# Fitting a minibinder to a glutamine amidotransferase

This site on a glutamine amidotransferase from Bacilli mixes aromatic and aliphatic side chains with charged ones. A binder has to cover the oily surface while accommodating polar groups that would otherwise be content in water. We begin with an 82-residue helical minibinder, and each candidate makes replacements in the best design so far, the template. All structures and outcomes here are computed predictions, untested by experiment.

Target sequence: MRINIIQHTPNERPGSILDWAHDRGHDVYIYHPYQFGILPKVEATDMLVIMGGPMSVNDDIDWIEFERDIIRELAEKDVPIYGACFGAQQIAKTFGAKITTSTAKEVGWAPVYLKSERIPGIYNKLTAMHWHGEMFEVPNNGELLFSSDLLENQGFIIGDRIVGLQFHF

Starting binder: MKGVSKETLEEFEELLEKMKKAMDKVGNKIIFFVILLMMIDQMKNFLERVKDEIEEEDREEEMKEFTKQMKKSLDKMEKYFS

This is the structural model for those sequences.
Amino acid sequence: MRINIIQHTPNERPGSILDWAHDRGHDVYIYHPYQFGILPKVEATDMLVIMGGPMSVNDDIDWIEFERDIIRELAEKDVPIYGACFGAQQIAKTFGAKITTSTAKEVGWAPVYLKSERIPGIYNKLTAMHWHGEMFEVPNNGELLFSSDLLENQGFIIGDRIVGLQFHF
Amino acid sequence: MKGVSKETLEEFEELLEKMKKAMDKVGNKIIFFVILLMMIDQMKNFLERVKDEIEEEDREEEMKEFTKQMKKSLDKMEKYFS
């Protein structure tokens, strides 16, 4: 399958997704909209992965808005979408959730707790890497997946196809 | 790796490969894909911790126990893949 990855800064790389895709013979294309505004095409996307970045989803920058248009169109086509940090916030905003300044700043390794029974028998607790100054509501069409001790909303799922995680693992 | 038997390393690596194969099966259920990705990262981070932080005489037991726990987690998830 073709996996399109949106990377928002040189130091927030897709990591193990690249290793898996290479080992399993999937095609990966990485887009850097912060450079020239170039984003993936909807018709050429079997899975969308959206990495984190230093921007706010509320910044008045054209490619940030256009990225959300792509998220919306891919969701309508039932294409799998995974977003981390900024990427999760972009998904959340696409589906009407508010993104606001965090009530608690999380930086460093700390636990997150699984809050969904959709996947019984997995870890109730994971150690995750946190780096965020903003937080999101769970979208109205979504369900809570993960929480931390400091912030209730660390991850959500929308149907079977869309996952957003505020943290990195 | 010093302090770890060939058999223990092979079991660890076989589990890692099994997780990568499982990711192909669950691509339409993004939550399982993401959780398997998390588990793969946990295995890779554990290898770095073994190399950097665990004393040579403790490595065999630590790796056996970690691999056992990760295998249990994968077995539980495989019930929901098929």

## Candidate 1: G27V

On a quick pass, G27V seems to help predicted binding. In the loop after the binder's first helix, glycine only grazes the target's Met47 and Pro80. Valine rests against the target's Met1, Trp20 and Pro80, probably covering nonpolar surface that glycine leaves open. This becomes the template.

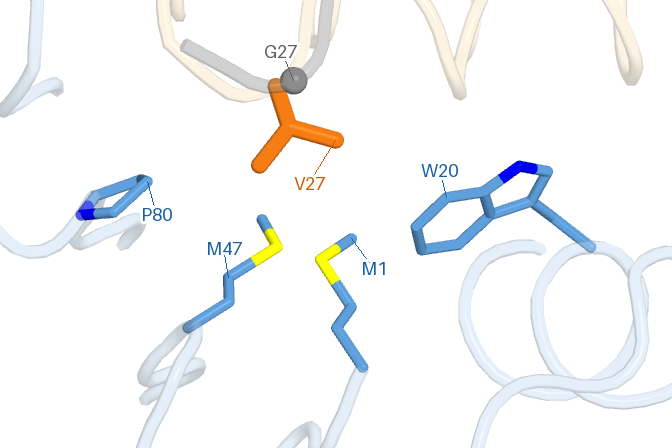
G27V beside the target's Met1, Trp20, Met47 and Pro80, with the old side chain gray, the new one orange and target residues blue. In every panel, a dashed line is a polar contact in that particular model; the text follows the consensus of the predictions, so the two can differ.

## Candidate 2: M23L, V27R, D41I

The modelled effect of M23L, V27R and D41I is strongly detrimental. Binder Leu23 keeps methionine's contact with target Trp20, but Arg27 trades target Pro80 for His26 and brings charge to a largely nonpolar spot. Binder Ile41 cannot make aspartate's hydrogen bond to target Ser16. Either change could be costly, and the template stays.

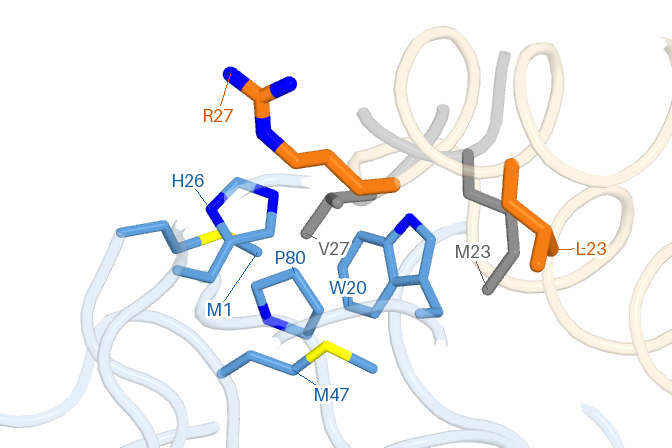
V27R and M23L near the target's Met1, Trp20, His26 and Pro80.

## Candidate 3: D24E, L37F, M70Y

With D24E, L37F and M70Y, predicted affinity is badly compromised. Binder Glu24 keeps the salt bridge to target Arg24 but loses aspartate's hydrogen bonds to Trp20 and His26, perhaps because it is one carbon longer. On the binder's second helix, Phe37 adds target Tyr82 to leucine's contacts, while Tyr70 finds no lasting partner. None is kept.

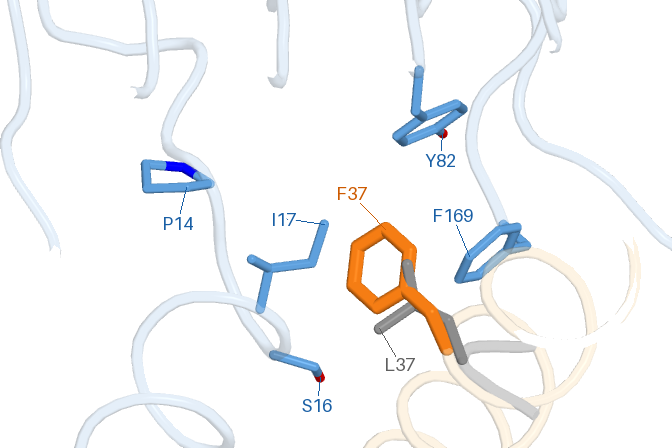
L37F among the target's Ser16, Ile17, Tyr82 and Phe169.

## Candidate 4: M23I, D24T, Q42L

Together, M23I, D24T and Q42L appear highly detrimental to predicted binding. The binder cannot be placed with confidence, so its new contacts are unknown. Chemically, threonine lacks the charge for Asp24's salt bridge to the target, and leucine cannot supply Gln42's hydrogen bond to target Tyr123. The template stands.

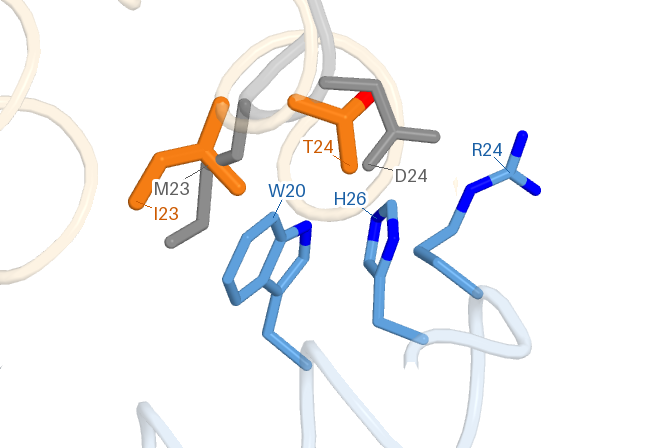
D24T and M23I laid onto the template's pose, near the target's Trp20, Arg24 and His26.

## Candidate 5: N28S, K29Y, I30V, F33L

The computed call for N28S, K29Y, I30V and F33L is that binding is far down. Binder Val30 loses isoleucine's backbone hydrogen bond to target Asp160, and Ser28 holds target Arg161 only through a backbone hydrogen bond. Binder Leu33 still meets target Trp20 and Met47, and position 29 remains marginal. A loosened start to the second helix may be responsible. These replacements are dropped.

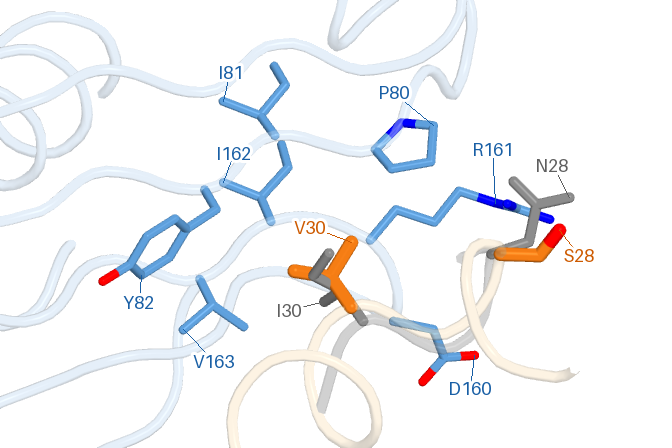
I30V and N28S beside the target's Pro80, Asp160, Arg161 and Val163.

## Candidate 6: K20E, I31V, V34W, S73V

At first look, K20E, I31V, V34W and S73V seem to hurt predicted binding severely. Binder Glu20 turns a salt bridge with target Asp23 into a meeting of like charges. Bulky Trp34 leaves target Val163 for Phe169, possibly a sign of crowding. Binder Val31 keeps isoleucine's partners, and Val73 settles against target Ile122. The template is unchanged.

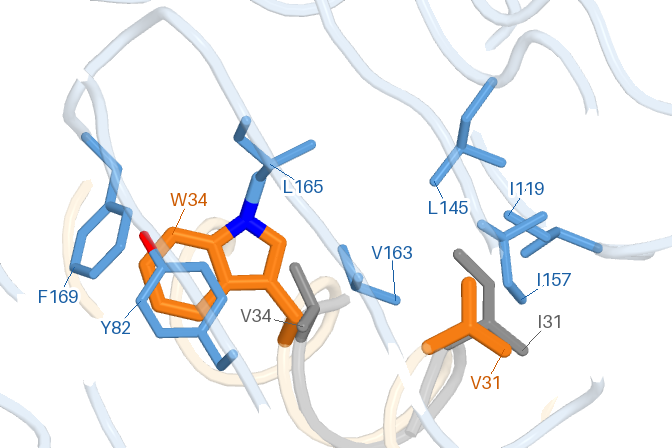
I31V and V34W near the target's Tyr82, Ile119, Val163 and Phe169.

## Candidate 7: V34S, I35N, K44M, K76Q

V34S, I35N, K44M and K76Q have a very unfavorable modelled effect. Binder Ser34 still sits against target Tyr82 and Val163, and Asn35 shifts from target Ile119 and Tyr123 to Ile122. Both put polar groups on oily surface, which likely costs hydration without repayment. Binder Met44 gives up lysine's links to target Ser16 and Asp19, and Gln76 moves from target Ile122 to Gly121. Nothing carries forward.

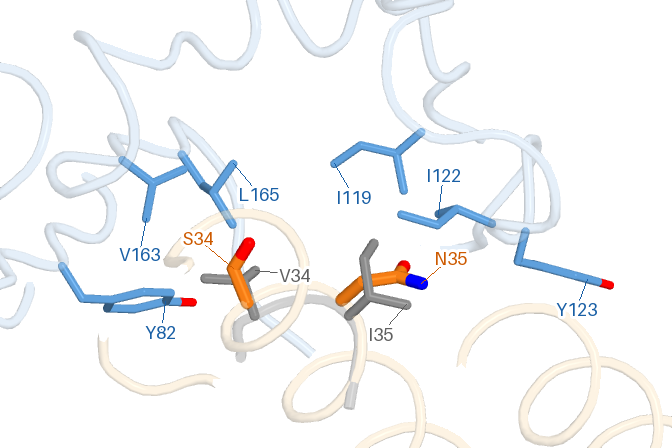
V34S and I35N near the target's Tyr82, Ile119, Ile122 and Val163.

## Candidate 8: D24L, F33L, M38T

Expected affinity falls sharply with D24L, F33L and M38T. No reliable binding arrangement emerges. Leucine cannot reproduce binder Asp24's polar bonds, and threonine may be too short to span the target's Leu126, Phe146, Phe167 and Phe169 as methionine does. Position 33 also loses its ring beside target Trp20. The blame cannot be divided, and the template stays.

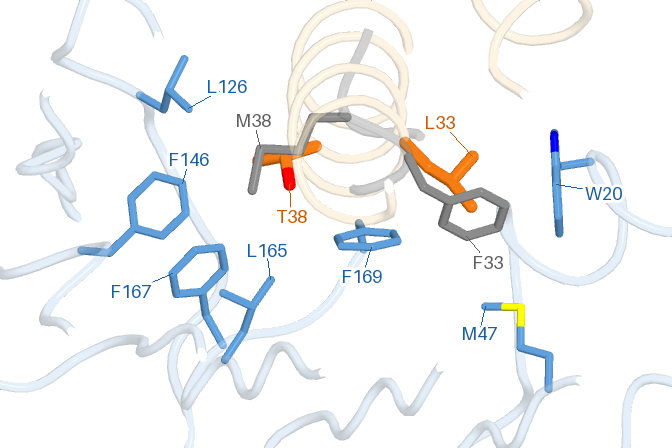
M38T and F33L near the target's Trp20, Met47, Phe146, Phe167 and Phe169.

## Candidate 9: I30M, I31R, S73D

The combination of I30M, I31R and S73D appears beneficial to predicted binding. Binder Met30 keeps the backbone bond to target Asp160 and reaches Pro80 and Tyr82. Arg31 still lies along target Ile119 and Ile157, while adding a salt bridge to Glu143 and a hydrogen bond to Ser116, despite the like charge of nearby Arg118. Arginine's greasy stem and charged tip plausibly suit this boundary. Binder Asp73, on the third helix, meets target Tyr123. All three enter the template, with the credit unassigned.

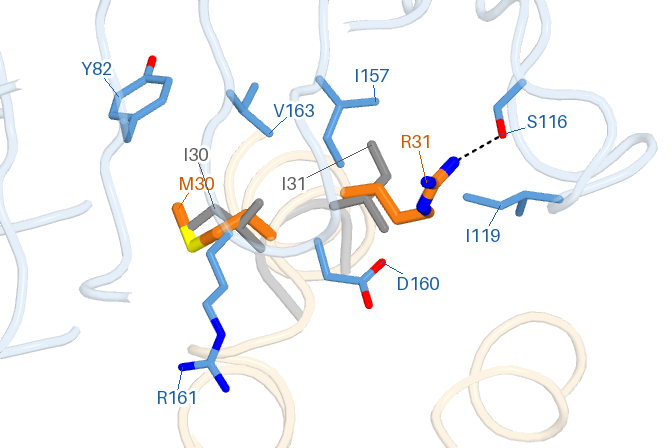
I30M and I31R among the target's Tyr82, Ser116, Ile119, Ile157 and Asp160.

## Candidate 10: K21M, K76E, Y80M

For K21M, K76E and Y80M, the call is that predicted binding is about flat. Binder Met21 leans on target Arg24 as lysine does, Glu76 leaves target Ile122, and Met80 swaps target Pro120 for Ile119. These positions seem tolerant, but the template is retained.

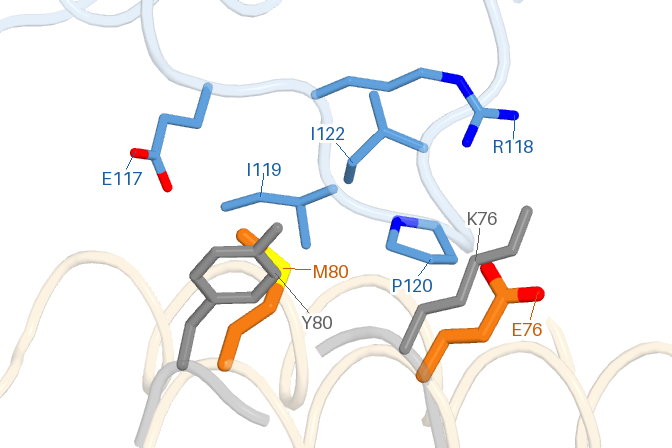
Y80M and K76E beside the target's Ile119, Pro120 and Ile122.

## Candidate 11: M30E

M30E alone seems to do great harm to predicted binding. The binder's glutamate keeps the backbone bond and most of methionine's contacts, though it loses target Tyr82. It also sets a carboxylate against the target's nonpolar Pro80 and Val163 and acidic Asp160, without a salt bridge to Arg161. Poorly compensated charge is the likely cost, and methionine stays.

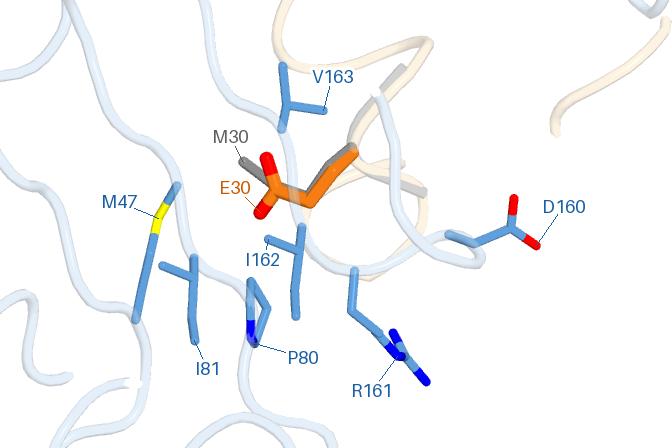
M30E among the target's Pro80, Asp160, Arg161 and Val163.

## Candidate 12: R31S, F32L, K44E, D73E

The computed effect of R31S, F32L, K44E and D73E is roughly neutral. Binder Ser31 gives up arginine's polar links and touches target Leu145, while Leu32 keeps target Ile119. Binder Glu44 retains the bond to target Ser16 but faces Asp19 with like charge. Glu73 gains a hydrogen bond to target Tyr123's backbone, which may offset the losses. Neither salt bridge looks essential, though the template stays as it is.

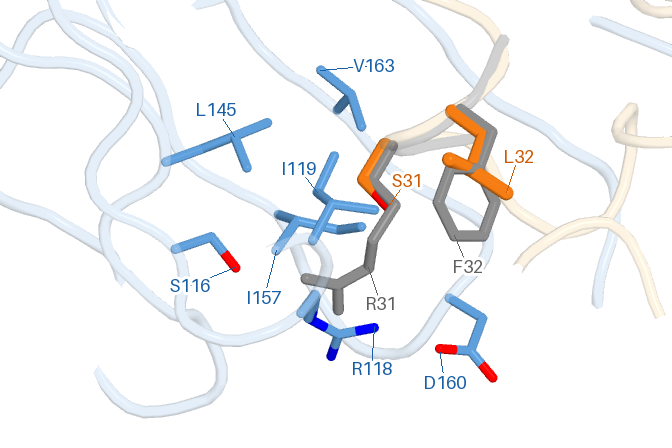
R31S and F32L near the target's Ser116, Arg118, Ile119 and Leu145.

## Candidate 13: K20Y, I40A, M77F, Y80L

With K20Y, I40A, M77F and Y80L, predicted affinity improves. Binder Tyr20 gives up lysine's salt bridge but lies across the target's Asp19, Trp20, Asp23 and Arg24. Phe77 and Leu80 both gain contact with target Ile119, while Ala40 sheds only a glancing touch on target Ser16. Broader packing at both ends of the site may explain the gain. All four join the template.

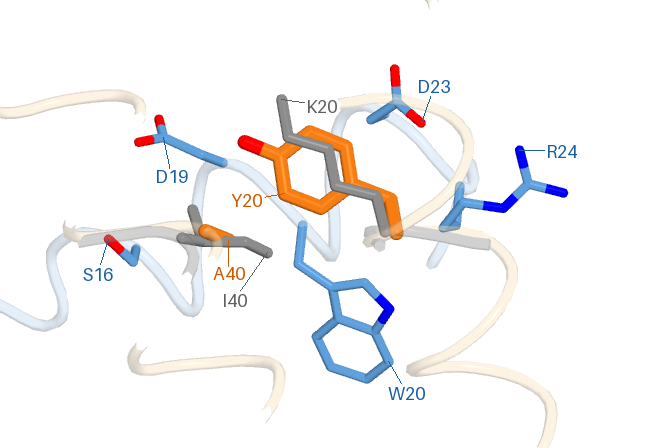
K20Y and I40A near the target's Ser16, Asp19, Trp20, Asp23 and Arg24.

## Candidate 14: N28E, F33M, L37F, F77L

As modelled, N28E, F33M, L37F and F77L appear detrimental to binding. Binder Glu28 gains a salt bridge to target Arg161, but Met33 loses target Ile17 and Met47. Phe37 exchanges target Ser16 and Tyr82 for Trp20, and Leu77 slips from target Ile119 to Ile122. Lost packing may outweigh the new charge pair, and the template stands.

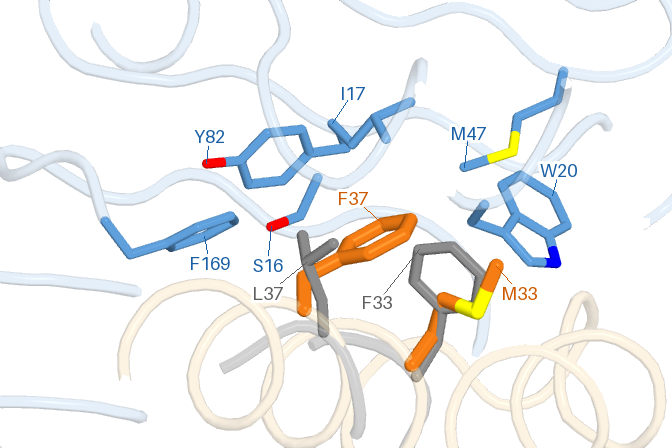
L37F and F33M among the target's Ile17, Trp20, Met47 and Tyr82.

## Candidate 15: M38R

The call for M38R is that computed binding is essentially level. The binder's arginine leaves target Phe146 and Phe167, keeps Phe169 and adds Leu126. Its long stem may partly stand in for methionine, though the contacts do not fully explain this tolerance. The template keeps Met38.

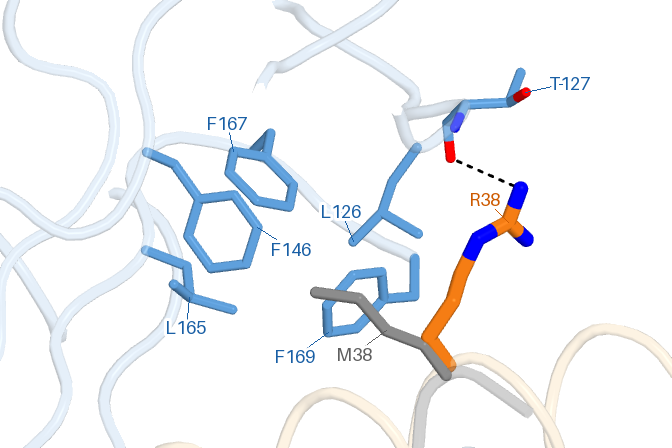
M38R near the target's Leu126, Phe146, Phe167 and Phe169.

## What this target wants

The best design is candidate 13, carrying G27V, I30M, I31R, S73D, K20Y, I40A, M77F and Y80L. It is predicted to bind far better than the starting design, with a confidently modelled interface.

Final binder: MKGVSKETLEEFEELLEKMYKAMDKVVNKMRFFVILLMMADQMKNFLERVKDEIEEEDREEEMKEFTKQMKKDLDKFEKLFS

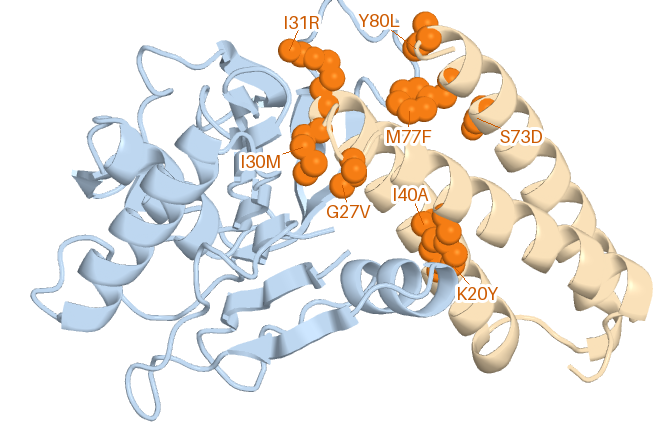
The final complex, with the target pale blue, the binder pale orange and side chains that differ from the start as orange spheres.

The predictions favor a nonpolar core along the binder's second helix: Met30 and Val34 against target Tyr82 and Val163, Phe33 against Trp20 and Met47, and Leu37 and Met38 against Phe169. Just before that helix, valine suits position 27 better than glycine. At the edges, the favored design has Tyr20 over the target's Trp20 helix, and Phe77 and Leu80 on its Ile119 loop.

Among polar contacts, the predictions favor keeping binder Asp24, which ties together target Trp20, Arg24 and His26, along with Asp41's bond to target Ser16 and position 30's backbone bond to target Asp160. Binder positions 21, 31, 44, 76 and 80 look more permissive, and 38 accepts arginine.

The clearest thing to avoid is glutamate at binder position 30. Replacing Asp24 or Phe33, putting a bulky or polar residue at 34, and putting phenylalanine at 37 also accompany predicted losses, although always alongside other replacements.